Biochemist: What surface does this minibinder cover on its target, a 4'-phosphopantetheinyl transferase superfamily protein from Larkinella?

The target sequence: MSSWEKEPLIQIVSAPLGDRWSDQLCHSYLEQIPVSFHSKLNAYRHWADKQRSLIGRLLLAKILHRYHFPESTLEQVKIGRYGKPAIGPGFSFNIAHSFDRIVCVGSRIVDVGIDIEWIRPIDFSDFESVMSPAQWQHITHSPEPVTEFWRHWTVKEAIAKADGRGIGLPLATISIESTTATLDHQHWHVAKLDYWAGYCSYLATNRQIEPALIDVEEYHFG

The starting binder, 94 residues long: RRRRSERRRRLRREFREELEELYERVQEEGDNDEEVFEEFIREFVGIIRKYAEKFGENNLIMRRIGSFLDDSDLGNSLSGIAQLLERIIEFLKR

Structure prediction before any mutation:
């Protein structure tokens, strides 16, 4: 048995929210997470918000372990210029969730972003500023407008996270073509993630990535 | 439709104003004591939750803020809270 596992180019990990944990189990998971995260986690009133956020941090810990970072690395997460958390130069990660699914992505070399959305009906008028007029025409004339909306939304959010500007990025400025997108005259690559039934999920990368170089692993906490 | 737009503009303004008030108090606080930090983080999370309920789960504003907060780390410092508040307030001004 090798004493050193090879690192994937991109690692994705996911977990369901699952049933509410007992207080004892929740406390034991909190002890695996640096105390610097505990105040935010304990500020949630609803169990699902707390459990979801804690699972996100546990998933990040799994990625850091896969990339052979010391256990203390989770304590060294810093807030970058645009509010995106970072672990020194050269490691990119994102956490996303929707409904009952939490996902996390990481890479040493590739700039990555991930988003996941439970597919559901929405009122397009609530999202008017997210799409260009041409994109709205495409969405509303699609055979499945709700699905096409979530595809556009999810791709744009994944790119915004990979870019690092996140909430500061006007999403309408992102043009999308099949498996590529353009933001500020730069090309992004997008890959559909088909692992979670009922969800729309996309990975955004700053380089074209062969699917075989993306490792995906499922976890269950509880 | 016009009634919805007016309600959303009012809620957005109210939300921004509550966050700005919290931001000012965070900036005035010189003490980075753990107990003080815990009070501010509870208030911050409470404001976010309050307006998530008022806007609804499919609202654009709350979806963007939720996504931002999923990636964010507050650390154990008032400067972390201030940075998050600045970003959200700027977003709400647009």
């Amino acid at each position: 048995m090798s004493s050193w596992e090879k690192e994937p180019l991109i690692q994705i990990v996911s977990a369901p929210l699952g049933d509410r944990w007992s207080d004892q189990l929740c406390h034991s998971y909190l002890e695996q997470i640096p105390v610097s995260f505990h105040s935010k986690l304990n500020a949630y009133r609803h169990w699902a918000d707390k459990q979801r956020s804690l699972i996100g941090r546990l998933l990040l810990a799994k990625i850091l372990h896969r990339y052979h970072f010391p256990e203390s690395t989770l304590e060294q997460v810093k807030i970058g210029r645009y509010g995106k958390p970072a672990i020194g130069p050269g490691f990119s990660f994102n956490i996303a969730h929707s409904f009952d699914r939490i996902v996390c992505v990481g890479s040493r070399i590739v700039d990555v972003g991930i988003d996941i959305e439970w597919i559901r009906p929405i009122d397009f008028s609530d999202f008017e500023s997210v799409m260009s007029p041409a994109q709205w025409q495409h969405i509303t004339h699609s055979p499945e407008p709700v699905t096409e909306f979530w595809r556009h939304w999810t791709v744009k959010e994944a790119i915004a996270k990979a870019d690092g500007r996140g909430i500061g990025l006007p999403l309408a400025t992102i043009s999308i073509e099949s498996t590529t997108a353009t933001l500020d005259h730069q090309h992004w690559h997008v890959a559909k993630l088909d692992y979670w039934a009922g969800y729309c999920s996309y990975l955004a990368t700053n380089r074209q990535i062969e699917p075989a170089l993306i490792d995906v692993e499922e976890y269950h906490f509880g | 439709r016009r009634r919805r737009s007016e309600r959303r503009r009012r809620l957005r303004r109210e939300f921004r104003e509550e966050l700005e008030e919290l931001y000012e108090r965070v900036q005035e606080e010189g003490d980075n004591d753990e107990e003080v930090f815990e009070e501010f983080i509870r208030e911050f999370v409470g404001i976010i939750r309050k307006y998530a309920e008022k806007f609804g789960e499919n609202n654009l504003i709350m979806r963007r803020i939720g996504s931002f907060l999923d990636d964010s780390d507050l650390g154990n410092s008032l400067s972390g809270i201030a940075q998050l508040l600045e970003r959200i307030i700027e977003f709400l001004k647009r």

Structural biologist: It covers a broad stretch of helices, strands and loops, where acidic and basic side chains lie beside hydrophobic patches. All the structures and binding outcomes here come from computation, with no assay behind them.

Biochemist: Each design builds on the best so far, the working design. What happens with N58I and R87M in the binder?

Structural biologist: That design ranks far lower. Originally, loop residue N58 hydrogen-bonds to target R120 and touches I122, while R87 in helix 4 bonds to the backbone of target Y82 and R165. The altered binder cannot be placed reliably, so its contacts are unknown, and neither substitution can be blamed alone. The start remains the working design.

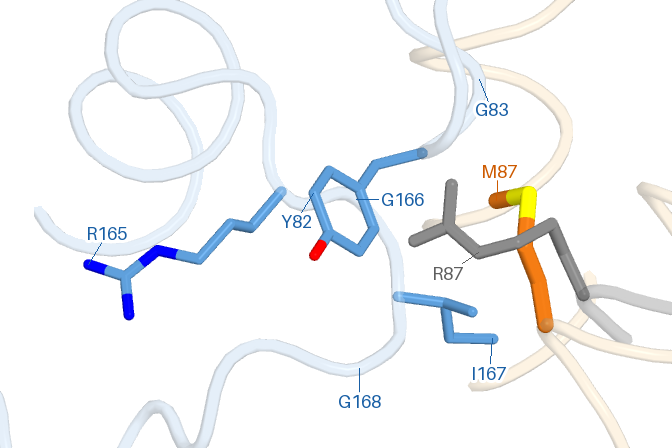
R87M near target Y82, R165 and I167, with the old side chain gray, the new one orange and target residues blue. Each close-up shows one of several predicted models, with close polar atoms joined by dashes; the text follows the consensus of the predictions, so the two can differ.

Biochemist: What about E34L, in helix 2?

Structural biologist: It is predicted to weaken binding and is dropped. Neither side chain holds a steady contact with the target. Elsewhere, binder E38 gains a hydrogen bond to target S39 and binder D73 loses touch with target F37, but this does not clearly explain the result.

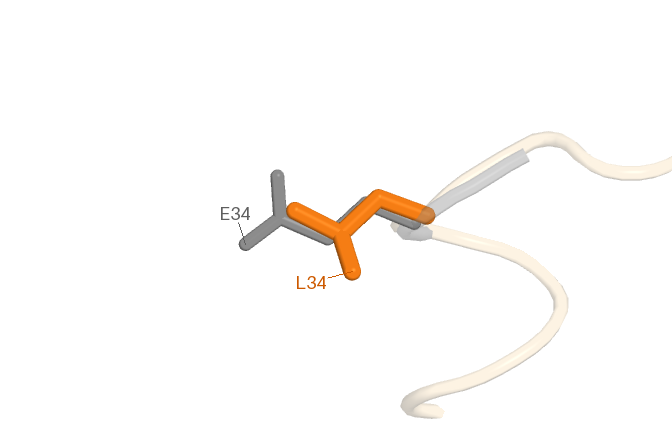
E34L, with no target residue close enough to draw.

Biochemist: And N59E together with D70E?

Structural biologist: The pair is predicted to be neutral and is not kept. Loop position 59 only grazes the target either way. In helix 3, the longer E70 trades a hydrogen bond with target H97 for bonds to S53 and R57, perhaps an even exchange.

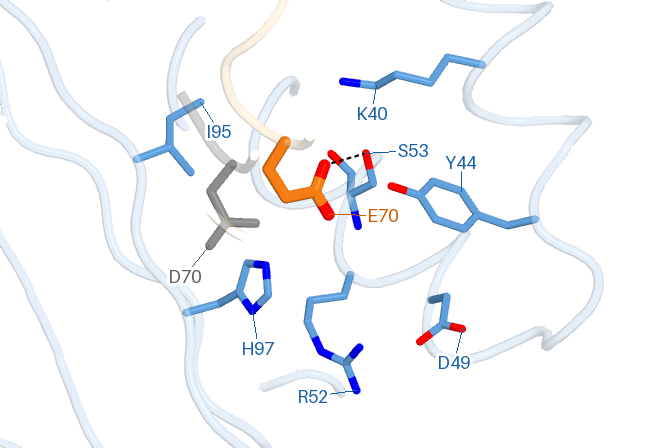
D70E among target residues including Y44, S53 and H97.

Biochemist: How does R94N fare, at the binder's C-terminus?

Structural biologist: It ranks about the same, so R94 stays. The arginine only brushes the target loop from I167 to P170, and asparagine makes no lasting contact, so there seems little to lose.

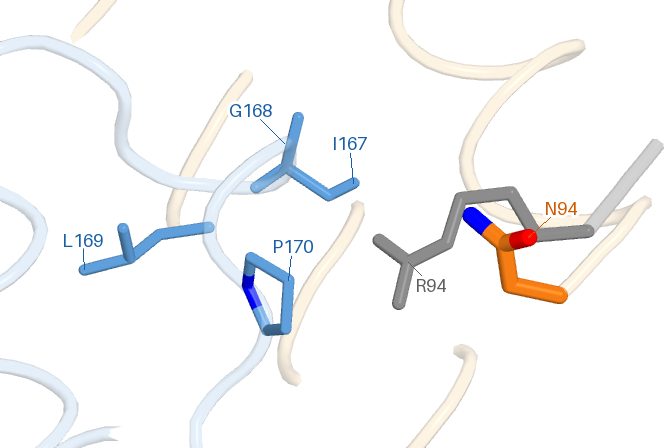
R94N beside target I167, G168, L169 and P170.

Biochemist: What does R8Y do in helix 1?

Structural biologist: Predicted binding is essentially unchanged, and R8 is retained. Its salt bridge to target D126 gives way to a glancing tyrosine contact, while binder R49 gains a hydrogen bond to target H46. That bridge appears dispensable.

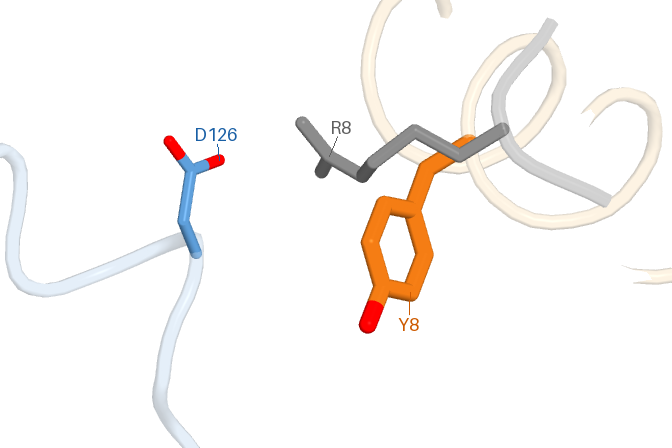
R8Y next to target D126.

Biochemist: And D71F, in helix 3?

Structural biologist: This is predicted to strengthen binding and enters the working design. Aspartate sits against target P85 and N94, hydrogen-bonding to N94 and the I95 backbone. Phenylalanine instead rests against target K84, K161 and G164. The ring may suit the lysines' hydrocarbon stems, and removing a charge may lower the cost of shedding water here.

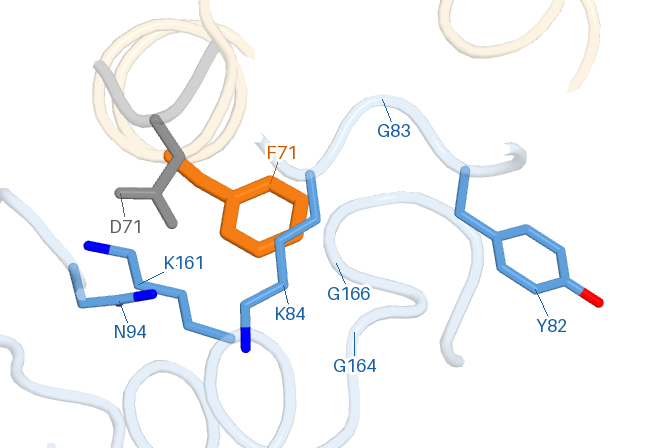
D71F with target K84, N94, K161 and G164.

Biochemist: What comes of combining F37Y, I41V and N76Y?

Structural biologist: The design ranks level with the working design, and none is carried forward. In helix 2, position 37 loosens its contact with target S39, and position 41 shifts from target K40 to A43. Loop position 76 moves from target S36 to F37. Individual gains and losses could be cancelling.

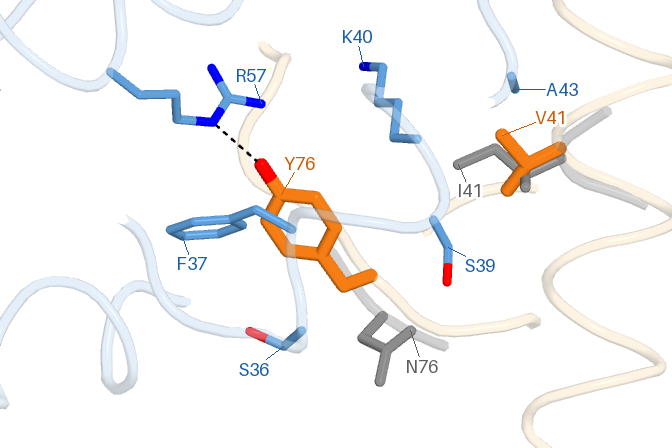
N76Y and I41V near target S36, F37, K40 and A43.

Biochemist: How about R64E, in helix 3?

Structural biologist: It is predicted to impair binding, so R64 stays. Arginine lies against target W153, I167 and L171, forms a salt bridge with E157 and hydrogen-bonds to the G166 backbone. Glutamate gives these up and puts a negative charge near E157. Lost packing and repulsion probably both matter.

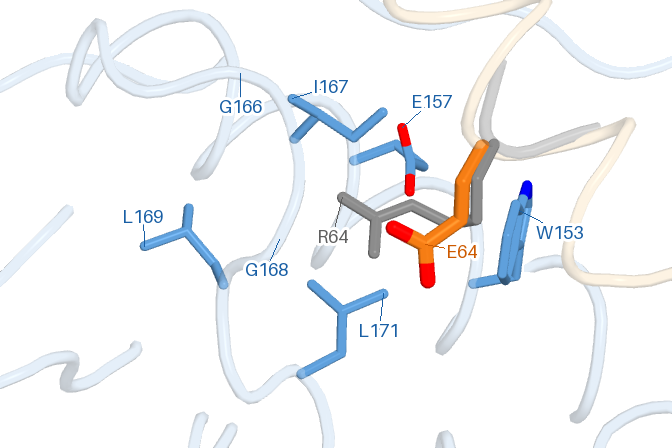
R64E with target W153, E157, G166, I167 and L171.

Biochemist: What is the effect of G46D, in helix 2?

Structural biologist: The design ranks higher and becomes the working design. Glycine has no steady target contact, whereas aspartate reaches target R45 and forms a salt bridge. That pairing plausibly explains the gain, although binder R42 now also lies near that like-charged arginine. A new salt bridge from binder D73 to target K40 may contribute.

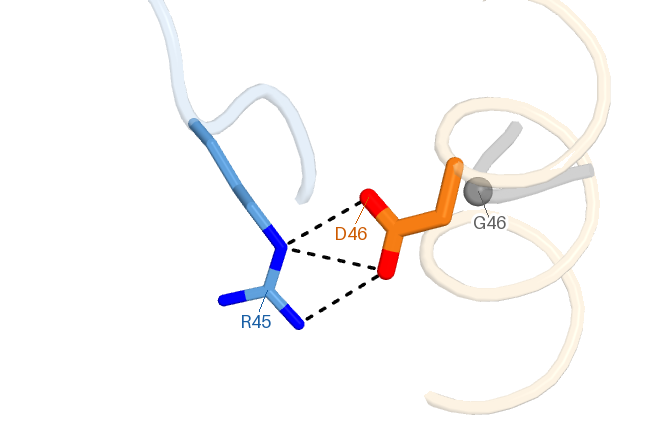
G46D beside target R45.

Biochemist: And R87D, in helix 4?

Structural biologist: It is predicted to be strongly deleterious and is discarded. Both side chains touch target Y82, and aspartate even adds a hydrogen bond to the G83 backbone, so local contacts do not explain so large a drop. Elsewhere, binder F37, D46 and D70 lose contacts with target S39, R45 and H97, respectively. The charge reversal may shift how the binder sits.

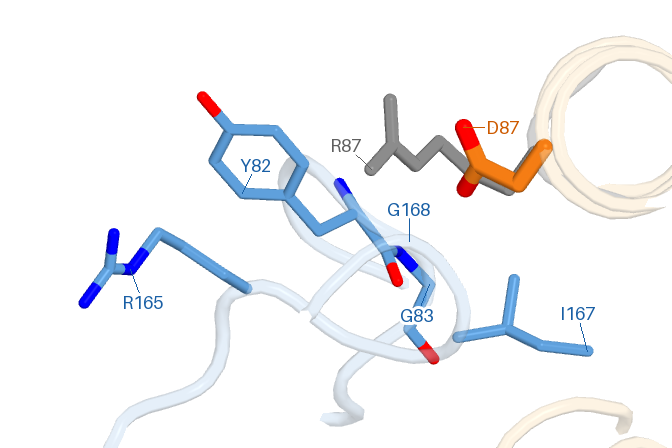
R87D near target Y82, G83 and R165.

Biochemist: What happens with N58D, R63K and F71N together?

Structural biologist: They are predicted to improve binding, and all three are kept. D58 turns a hydrogen bond with target R120 into a salt bridge. K63, in helix 3, preserves the bridge to target E117 and adds W150 to its aromatic neighbours F127 and W153. N71 gives up the ring's contacts and returns to target N94 and I95, much like the original aspartate but uncharged. The credit cannot be divided among them.

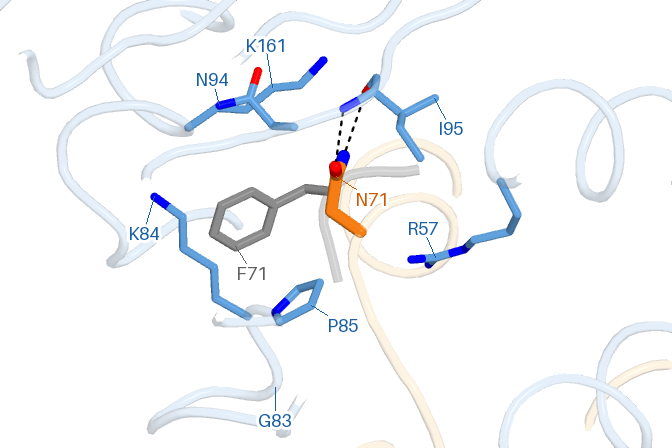
F71N with target K84, N94, I95 and K161.

Biochemist: What about F91Y, in helix 4?

Structural biologist: The prediction is neutral, leaving F91 in place. Either ring leans on target I167, and the hydroxyl appears to add nothing.

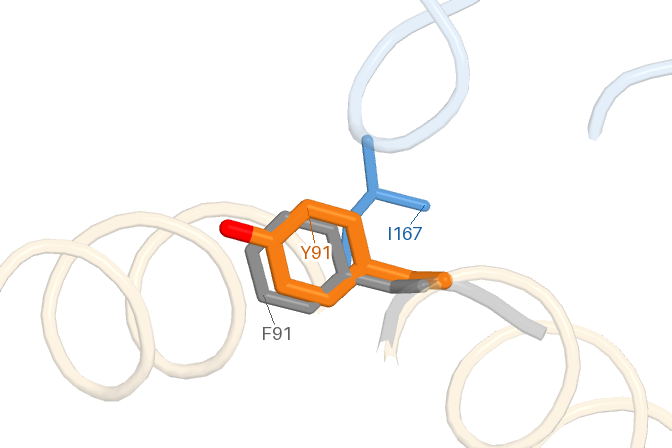
F91Y next to target I167.

Biochemist: How do S5R and G66F fare?

Structural biologist: The ranking hardly moves, and neither is adopted. In helix 1, arginine forms a salt bridge with target E128 where serine has no steady partner. Position 66, in helix 3, makes no stable target contact before or after.

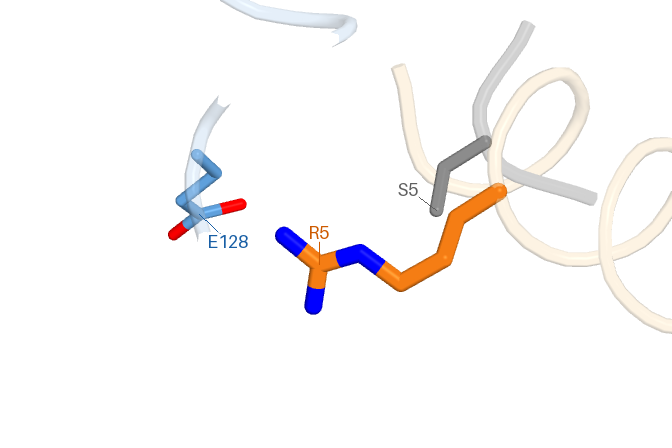
S5R beside target E128.

Biochemist: And G66F by itself?

Structural biologist: It too is predicted to be neutral and is left out. Like glycine, the ring finds no steady partner, though the backbone of binder S72 gains a hydrogen bond to target K40. This suggests that the S5R bridge also adds little.

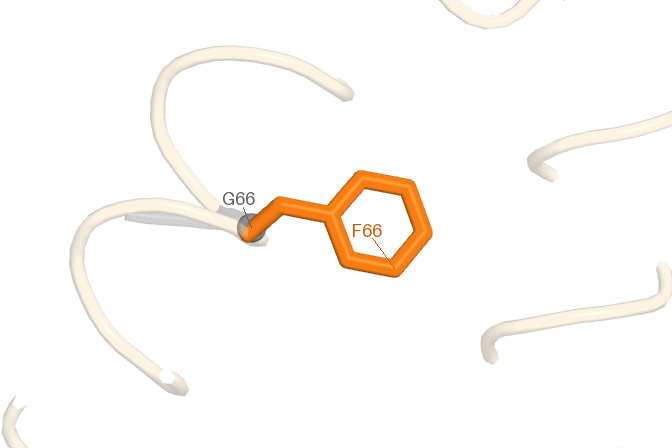
G66F, with no target residue near enough to show.

Biochemist: What do S67D and D73Y do?

Structural biologist: Together they are predicted to be beneficial, and both join the working design. In helix 3, S67 only skims target E157 and K161. Aspartate forms a salt bridge with K161, hydrogen-bonds to H97 and touches A96, despite the target's acidic D115 nearby. In the following loop, Y73 keeps the contact with target F37 and extends to V77, a hydrophobic patch that should suit a ring. Either substitution could drive the gain, which comes even as binder D58 loses its salt bridge to target R120.

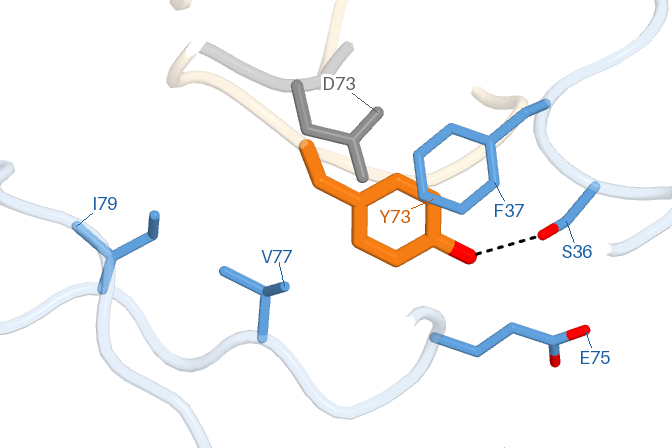
D73Y near target S36, F37, V77 and I79.

Biochemist: Which design is best overall?

Structural biologist: This one, carrying G46D, N58D, R63K, S67D, D71N and D73Y relative to the start. It ranks far higher than the starting binder, and its interface is predicted with confidence.

Its sequence: RRRRSERRRRLRREFREELEELYERVQEEGDNDEEVFEEFIREFVDIIRKYAEKFGEDNLIMKRIGDFLDNSYLGNSLSGIAQLLERIIEFLKR

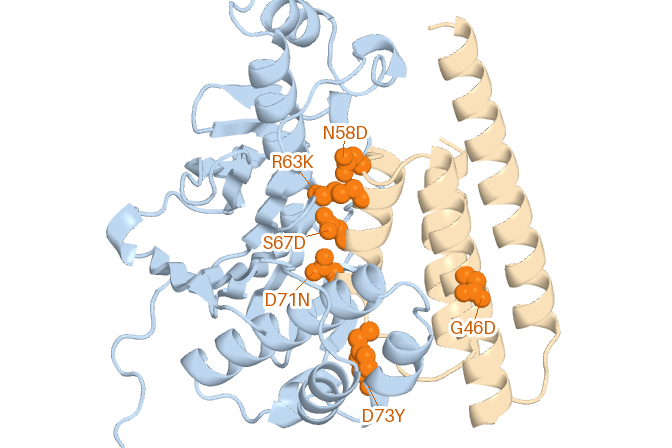
The final complex, with the target pale blue, the binder pale orange and side chains that differ from the start as orange spheres.

Biochemist: So what does this target want from a binder?

Structural biologist: The predictions favor charges matched to their neighbours along binder helix 3. Arginine at 64 pairs with target E157 while lying against W153 and I167. Lysine at 63 meets target D115 and E117, and aspartate at 67 meets K161, though these two are supported only in combinations. Binder position 71 seems to prefer an uncharged residue, phenylalanine or, alongside other substitutions, asparagine.

Around that core, they favor aspartate at binder position 46, facing target R45, and arginine at 87, beside target Y82. The best design also places D58 by target R120, L60 against target F127, W150 and W153, Y73 on target F37 and V77, and F68 and F91 on target I167, although their separate contributions are unknown.

The changes to avoid are acidic residues at binder positions 64 and 87, the N58I and R87M pair, and E34L. Adding or removing a salt bridge from helix 1 makes little predicted difference, so a new contact alone does not guarantee a better design.